# Substitutions in a minibinder against a Bordetella DUF7716 protein

The starting design was a helical minibinder of 71 residues that had no reliably predicted position on its target, a DUF7716 domain-containing protein from Bordetella.

Target sequence: MVQLEIGKFYPIEELISLVRAGADRDVVYSLYAHSGAESAYGGMLLFVGHTGDVEDDAEIPPEIVTRAGLAYFYNADQFQDVVDLAYNQKPDASTQEVINCLNHYAEKDDFLDLV

Starting design: SRRGLSLAAAIMKWFFRRNGVEVDRETAKEIFEEDPELYERLVEAIKEKKFNEEDLRVIFPEPLEEIAAAQ

In silico complex, binder last:
């Protein structure tokens, strides 16, 4: 089984598939996107990076994130749980339906009904 | 560490809504605060990826009935 790797870009579709399969089970990470991103969309590239340290009430992103023009995009635990609930609702959910759930949760702090 | 109480409340709210029962997030949080065993059962179900609607009906049969009866 292919495991999620720190320091790599993934298309959001592949990341969803890896998370569904549990390929990130023992990895501590954060998800970063280009700094202009306001929501997830099909084909979006997400960078899997180290979670920044919290020192003096400030989160310090990894240097590669800052140099690449990336910003924090999504909390990994929430991403994992939204993906899992989407497929638990609808095992044959499309990738777009899962993306809609991710955006809904990020905006509303609530789960979108798929069925 | 623990999944947040906020996420657990969102799952309960989602499940209750699907059964025709409205519950706000504060009420859902209070239910978990008053019944820590219920909260731990949900957390375990999430860790096992076994929290679809059928699974949640096993976890929440009494709370759903009580809240529905009050509405």
């Amino acid at each position: 089984m292919v495991q999620l790797e720190i320091g790599k870009f993934y298309p959001i579709e592949e990341l969803i598939s890896l998370v569904r399969a549990g390929a990130d089970r023992d990895v501590v990470y954060s998800l970063y996107a280009h700094s202009g991103a306001e929501s997830a969309y099909g084909g979006m590239l997400l960078f899997v990076g180290h979670t920044g340290d919290v020192e003096d009430d400030a989160e310090i992103p990894p240097e590669i994130v800052t140099r690449a023009g990336l910003a924090y995009f999504y909390n990994a635990d929430q991403f994992q749980d939204v993906v899992d609930l989407a497929y638990n609702q609808k095992p044959d959910a499309s990738t777009q339906e899962v993306i809609n759930c991710l955006n809904h949760y990020a905006e509303k702090d609530d789960f979108l009904d798929l069925v | 560490s623990r999944r947040g109480l906020s996420l657990a409340a969102a799952i309960m709210k989602w499940f209750f809504r699907r059964n025709g029962v409205e519950v706000d997030r504060e009420t859902a949080k209070e239910i978990f605060e008053e019944d820590p065993e219920l909260y731990e059962r949900l957390v375990e179900a999430i860790k096992e990826k076994k929290f679809n609607e059928e699974d949640l009906r096993v976890i929440f049969p009494e709370p759903l009935e009580e809240i529905a009866a009050a509405q």

All structures and binding outcomes were computed, reflecting predicted interface quality without experimental support. Each variant was made from, and compared with, the best design so far, called the incumbent. Substitutions were always in the binder, and target residues are identified as such.

(1) The first variant combined Arg17 to Leu and Arg18 to Gln in helix 1 with Phe51 to Lys in a loop. It was expected to be a weaker binder than the starting design. Neither design could be placed reliably on the target, so no contact explained the difference.

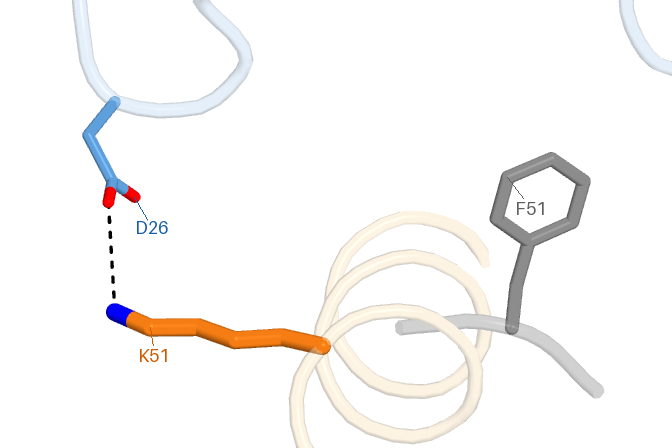
Phe51 to Lys near target Asp26, with the old binder overlaid on the new pose, the old side chain in gray, the new in orange and the target residue in blue. These views use one predicted model apiece and draw its polar contacts as dashes; only those that persist from model to model count as bonds in the text.

(2) Trp14 to Tyr and Arg18 to Gln in helix 1, together with Lys49 to Arg in the loop, also gave a weaker predicted binder. Its position remained uncertain, leaving the cause unknown, and the starting design was retained.

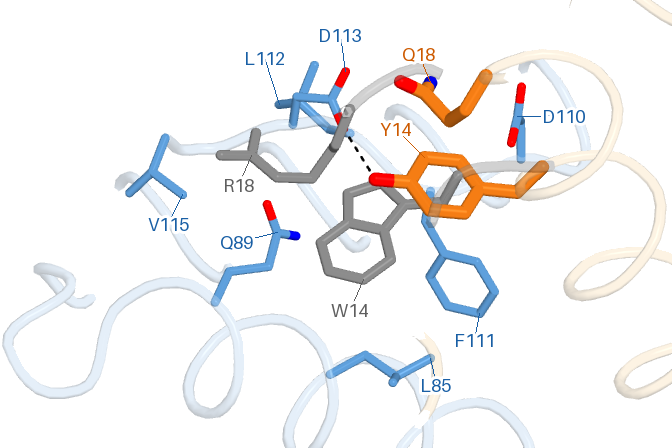
Trp14 to Tyr and Arg18 to Gln, with target Leu85, Gln89, Phe111, Asp113 and Val115.

(3) With Ala10 to Asn in helix 1 and Lys49 to Arg and Phe51 to Thr in the loop, the design was expected to be a stronger binder. It now adopted a defined pose. Asn10, whose amide can both donate and accept hydrogen bonds, bonded to target Tyr105 and to the side chain and backbone of target Asp109, while resting against target Tyr105 and Phe111. Arg49 only grazed target Tyr87, Asn88 and Pro91, and Thr51 made no persistent contact. Although Asn10 had the richest contacts, its contribution was not isolated. All three substitutions were carried forward.

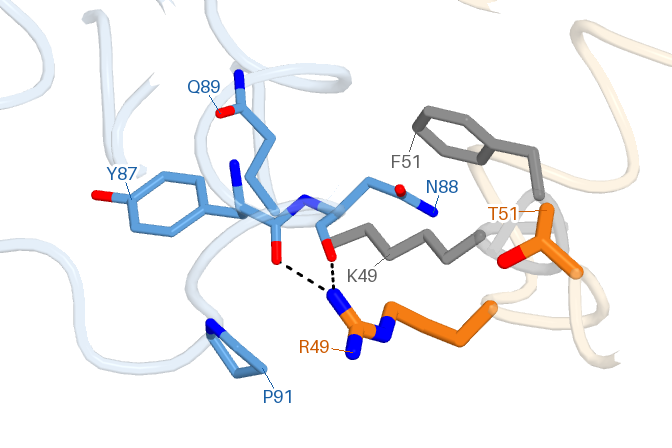
Lys49 to Arg and Phe51 to Thr near target Tyr87, Asn88, Gln89 and Pro91, with the old binder overlaid on the new pose.

(4) Asp55 to Arg, in helix 4, was expected to make a much weaker binder. Asp55 had no lasting contact with the target, yet the variant lost its defined pose. The charge reversal may have disturbed the binder itself, but the contacts offered no explanation.

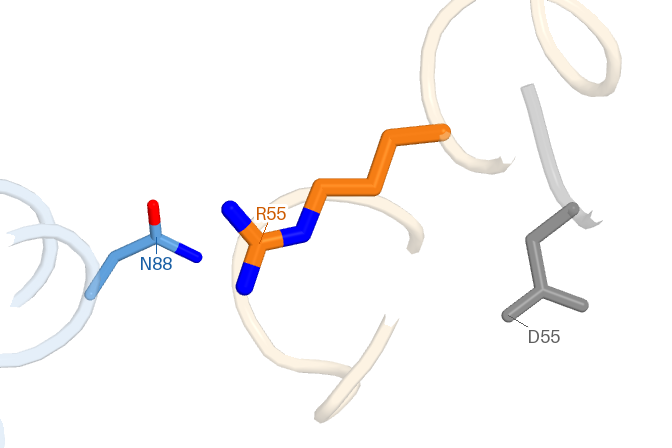
Asp55 to Arg near target Asn88, overlaid on the incumbent's pose.

(5) Changing Trp14 to Glu in helix 1 produced a far weaker predicted binder. The indole had lain against target Leu85, Gln89 and Phe111, whereas the variant could not be placed with confidence. A smaller, charged side chain probably could not cover this largely nonpolar patch.

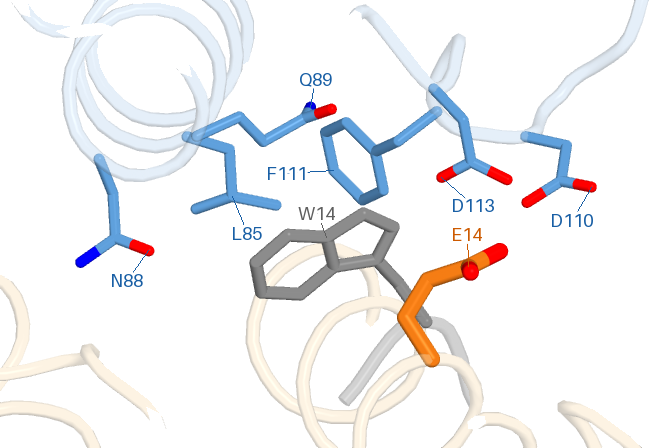
Trp14 to Glu near target Leu85, Gln89 and Phe111, overlaid on the incumbent's pose.

(6) The variant with Leu7 to Pro in helix 1 was expected to be a weaker binder. Leu7 had nestled among target Asp77, Gln78, Asp81 and Tyr105, and with proline the pose became uncertain. Proline has less reach and lacks the backbone amide hydrogen used in a helix, so both packing and helix shape may have suffered.

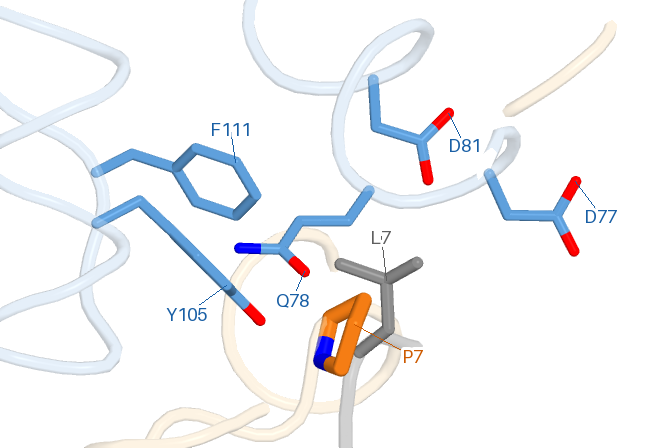
Leu7 to Pro near target Asp77, Gln78, Asp81 and Tyr105, overlaid on the incumbent's pose.

(7) Lys13 to Asp and Trp14 to Tyr in helix 1 were combined with Ile67 to Val in helix 5, and a much weaker binder was predicted. No dependable pose remained. Of the original residues, only Trp14 had steadily engaged the target, at Leu85, Gln89 and Phe111. A smaller ring and a new negative charge near an acidic surface were both plausible causes.

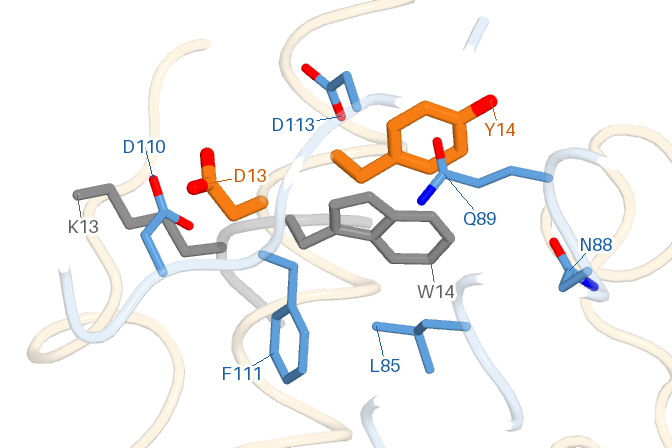
Trp14 to Tyr and Lys13 to Asp near target Leu85, Asp110 and Phe111, overlaid on the incumbent's pose.

(8) Three helix 1 substitutions, Arg3 to Asn, Ser6 to Ile and Arg18 to Ala, were expected to yield a far weaker binder. Arg3 had formed a salt bridge with target Asp81, and Arg18 another with target Asp113, while Ser6 had only brushed target Tyr105. The variant had no settled position, perhaps because both charge pairs were removed, although the individual effects could not be separated.

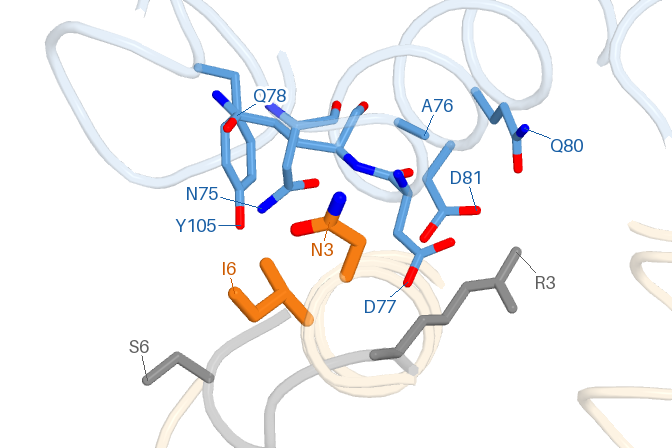
Arg3 to Asn and Ser6 to Ile near target Asp77, Asp81 and Tyr105, overlaid on the incumbent's pose.

(9) Arg18 to Val, made alone, gave a much weaker predicted binder. The arginine had paired with target Asp113 and hydrogen-bonded to the backbone of target Val115, and the pose was no longer reliable without it. Valine can supply neither interaction, and its branched side chain is less suited to helices, so either property may have mattered.

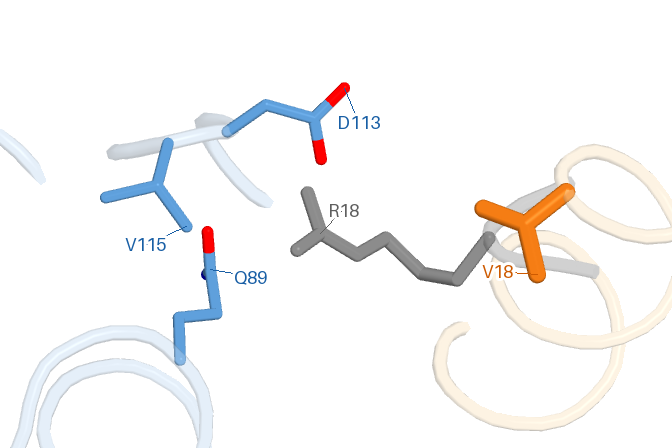
Arg18 to Val near target Gln89, Asp113 and Val115, overlaid on the incumbent's pose.

(10) After Arg3 to His, Leu7 to Met and Asn10 to Ser, all in helix 1, the design was expected to be a much weaker binder. These positions had supplied, respectively, the salt bridge to target Asp81, packing around target Gln78, and hydrogen bonds to target Tyr105 and Asp109. The variant's placement was uncertain. Histidine is mostly neutral and serine is shorter than asparagine, which may have contributed, but no single substitution could be blamed.

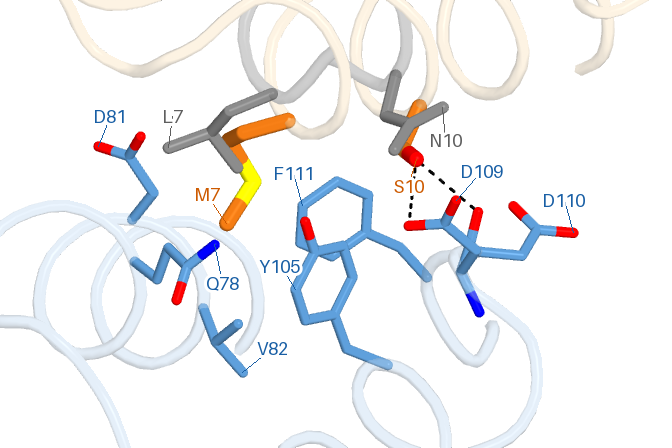
Leu7 to Met and Asn10 to Ser, with target Gln78, Asp81, Tyr105 and Asp109.

(11) Arg17 to Gly and Arg18 to Phe in helix 1, with Arg25 to Tyr in helix 2, resulted in a far weaker predicted binder. Arg17 had formed salt bridges with target Asp110 and Asp113, Arg18 with target Asp113, and binder Arg25 with target Asp109. The pose became undefined, possibly because so much positive charge was withdrawn from this acidic loop. Glycine may also have loosened the helix.

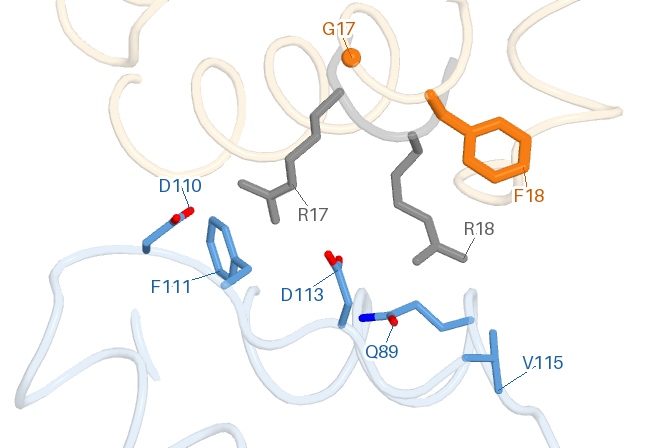
Arg17 to Gly and Arg18 to Phe near target Asp110, Phe111 and Asp113, overlaid on the incumbent's pose.

(12) Ile11 to Tyr, in helix 1, was expected to make a much stronger binder. Isoleucine had touched target Asp81 and Phe111. Tyrosine kept both contacts, reached target Leu85 and hydrogen-bonded to target Asp81, suggesting that a ring with a polar tip suited this border between nonpolar and acidic surface. Elsewhere, Arg3 gained a salt bridge with target Asp77, and Arg49 bonded to the backbone of target Arg20 while approaching the like charge of target Arg25. Leu7 lost contact with target Asp77, and Asn10 lost its bond to the side chain of target Asp109. This variant became the incumbent.

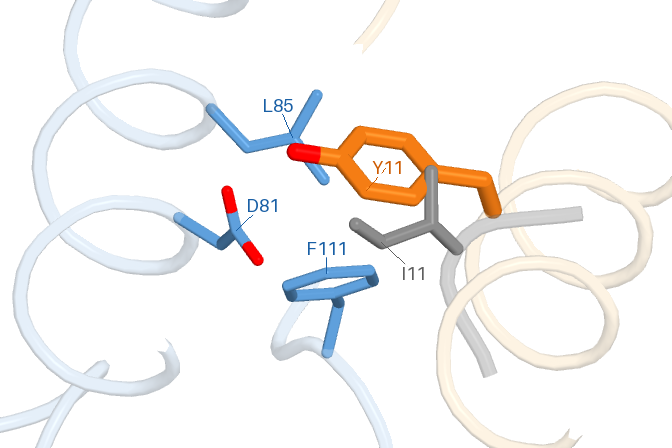
Ile11 to Tyr, with target Asp81, Leu85 and Phe111.

(13) For Leu7 to Ile, the prediction was a weaker binder. Leucine had packed against target Asp81, whereas isoleucine made only glancing contact with target Gln78, Asp81, Tyr105 and Phe111. Because the two are equal in size and similarly nonpolar, the position appeared sensitive to where the side chain branches.

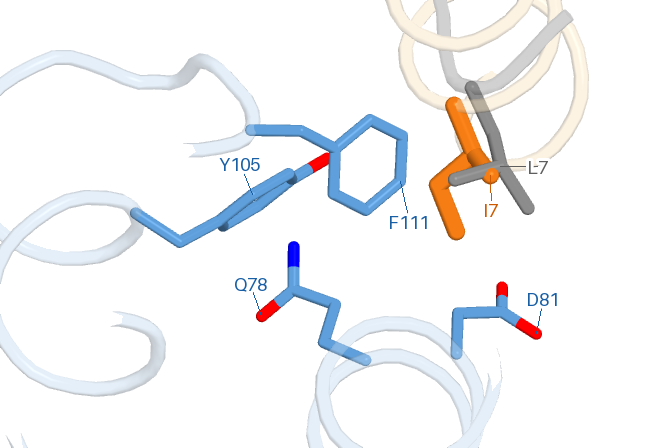
Leu7 to Ile, with target Gln78, Asp81, Tyr105 and Phe111.

(14) The variant carrying Arg2 to Leu in helix 1, Arg25 to Glu in helix 2 and Arg49 to Lys in the loop was expected to be a far weaker binder. Position 2 had no steady contact before or after. Glu25 put a negative charge beside target Asp109, where there had been a salt bridge. Lys49 kept the salt bridge to target Asp84 but exchanged backbone hydrogen bonds with target Val19 and Arg20 for interactions with target Gln80 and Asp81. Asn10 regained its bond to target Asp109, while Lys13 lost a salt bridge to target Asp110 and Thr51 a hydrogen bond to target Asn88. Repulsion and the rearranged loop contacts may both have contributed.

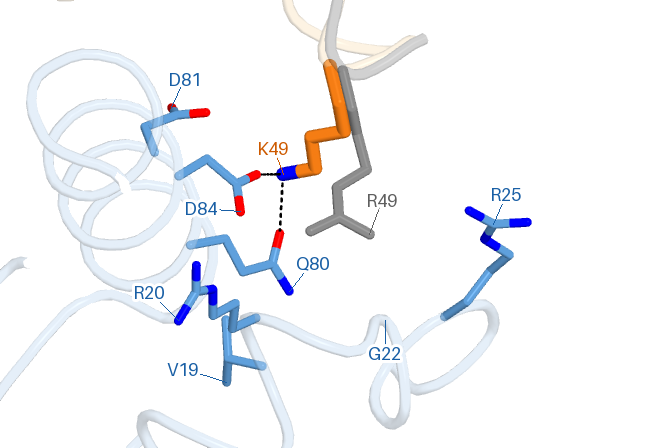
Arg49 to Lys, with target Val19, Arg20, Gln80, Asp81 and Asp84.

(15) Arg25 to Leu left predicted binding essentially unchanged. The salt bridge to target Asp109 gave way to a marginal contact, Leu7 returned to target Asp77, and Arg49 lost its bond to the backbone of target Val19. The salt bridge therefore seemed dispensable, or its loss was offset elsewhere. The incumbent was kept.

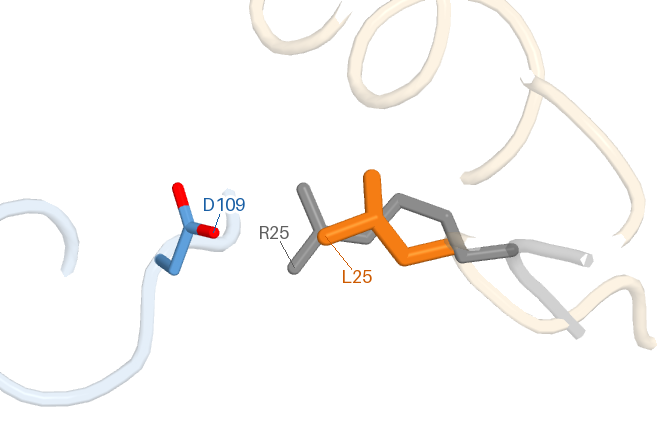
Binder Arg25 to Leu, with target Asp109.

(16) With Arg25 to Lys, a stronger binder was expected. Lysine preserved the salt bridge with target Asp109 and also packed against that residue. In addition, Leu7 recovered its contact with target Asp77, and Asn10 its bond to the side chain of target Asp109. Since leucine had matched arginine here, the gain probably reflected a better local fit rather than charge alone. Lys25 was carried forward.

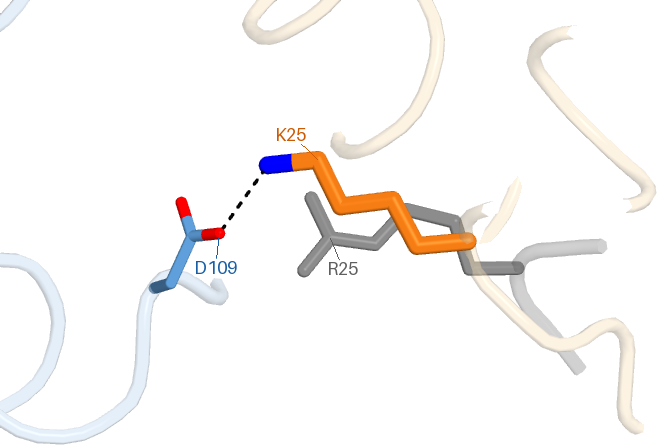
Binder Arg25 to Lys, with target Asp109.

(17) Glu48 to Lys, in helix 3, was expected to give a binder comparable to the incumbent. Neither side chain engaged the target consistently, which may explain why the charge reversal was tolerated. It was not adopted.

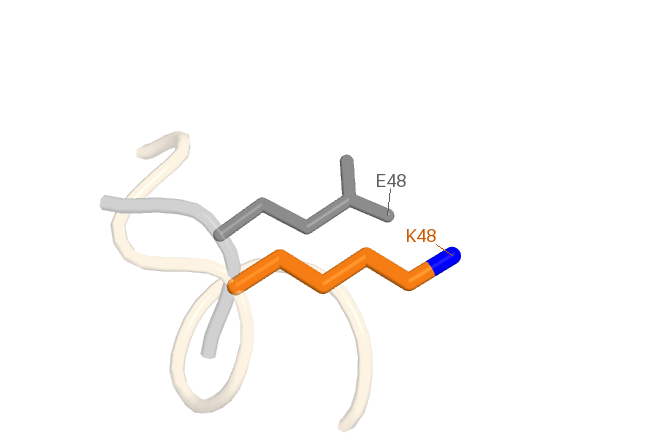
Glu48 to Lys, with no target residue near enough to be drawn.

(18) Asp55 to Arg was tried again, now alongside Tyr11 and Lys25, and once more a far weaker binder was predicted. Asp55 still lacked a steady target contact, yet the pose again became unreliable. The repetition suggested an indirect role that the interface contacts did not reveal.

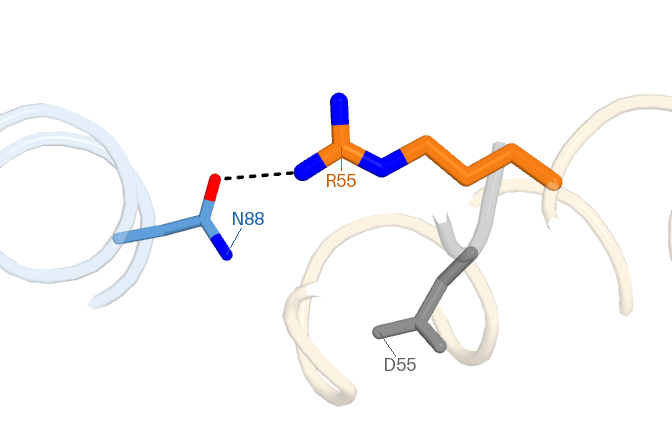
Asp55 to Arg, with target Asn88.

(19) Together, Leu7 to Ile, Tyr11 to His and Lys25 to Tyr were expected to make a much weaker binder. Ile7 retained contact with target Asp81 but lost target Asp77, Gln78 and Tyr105. His11 touched only target Phe111, giving up the hydrogen bond to target Asp81 and the packing against target Asp81 and Leu85. Tyr25 no longer engaged target Asp109. Contacts thinned at all three positions, so the cost may have been shared.

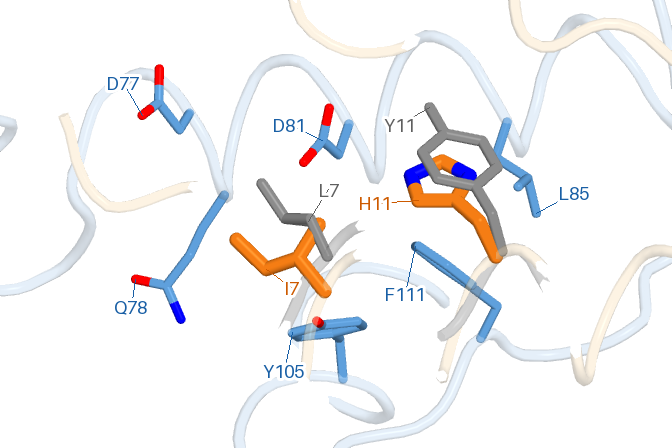
Leu7 to Ile and Tyr11 to His, with target Asp77, Gln78, Asp81, Leu85, Tyr105 and Phe111.

The best design was variant 16, which differed from the start by Ala10 to Asn, Ile11 to Tyr, Arg25 to Lys, Lys49 to Arg and Phe51 to Thr. It had a confidently predicted interface and was expected to be a much stronger binder than the starting design.

Final design: SRRGLSLAANYMKWFFRRNGVEVDKETAKEIFEEDPELYERLVEAIKERKTNEEDLRVIFPEPLEEIAAAQ

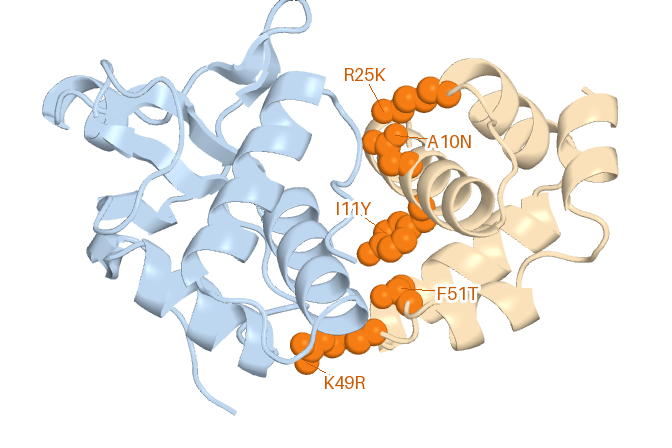
The final complex, with the target in pale blue, the binder in pale orange and the side chains that differ from the start as orange spheres.

For this target, the predictions favored a helix that covered the nonpolar patch at target Leu85 and Phe111 and met the surrounding aspartates with polar or positive groups. Helix 1 carried most of that interface. Its preferred residues were leucine at position 7 for close packing, tyrosine at 11 to cover the patch and bond to target Asp81, and tryptophan at 14 for broad aromatic contact. Arginine was favored over valine at 18, where it bonded to the backbone of target Val115. Asn10 bonded to target Tyr105 and Asp109, Lys13 paired with target Asp110, and Arg17 with target Asp110 and Asp113, although none of these three binder positions was varied alone.

Outside helix 1, the predictions favored lysine at position 25, against target Asp109. The loop added contacts from Arg49 to target Arg20 and Asp84, and from Thr51 and Asn52 to target Asn88. Single substitutions argued against proline or isoleucine at 7, glutamate at 14, valine at 18 and arginine at 55, even though position 55 had no steady target contact. Combined substitutions suggested, less directly, avoiding negative charge beside the target's acidic loop and the removal of several basic residues from the binding face.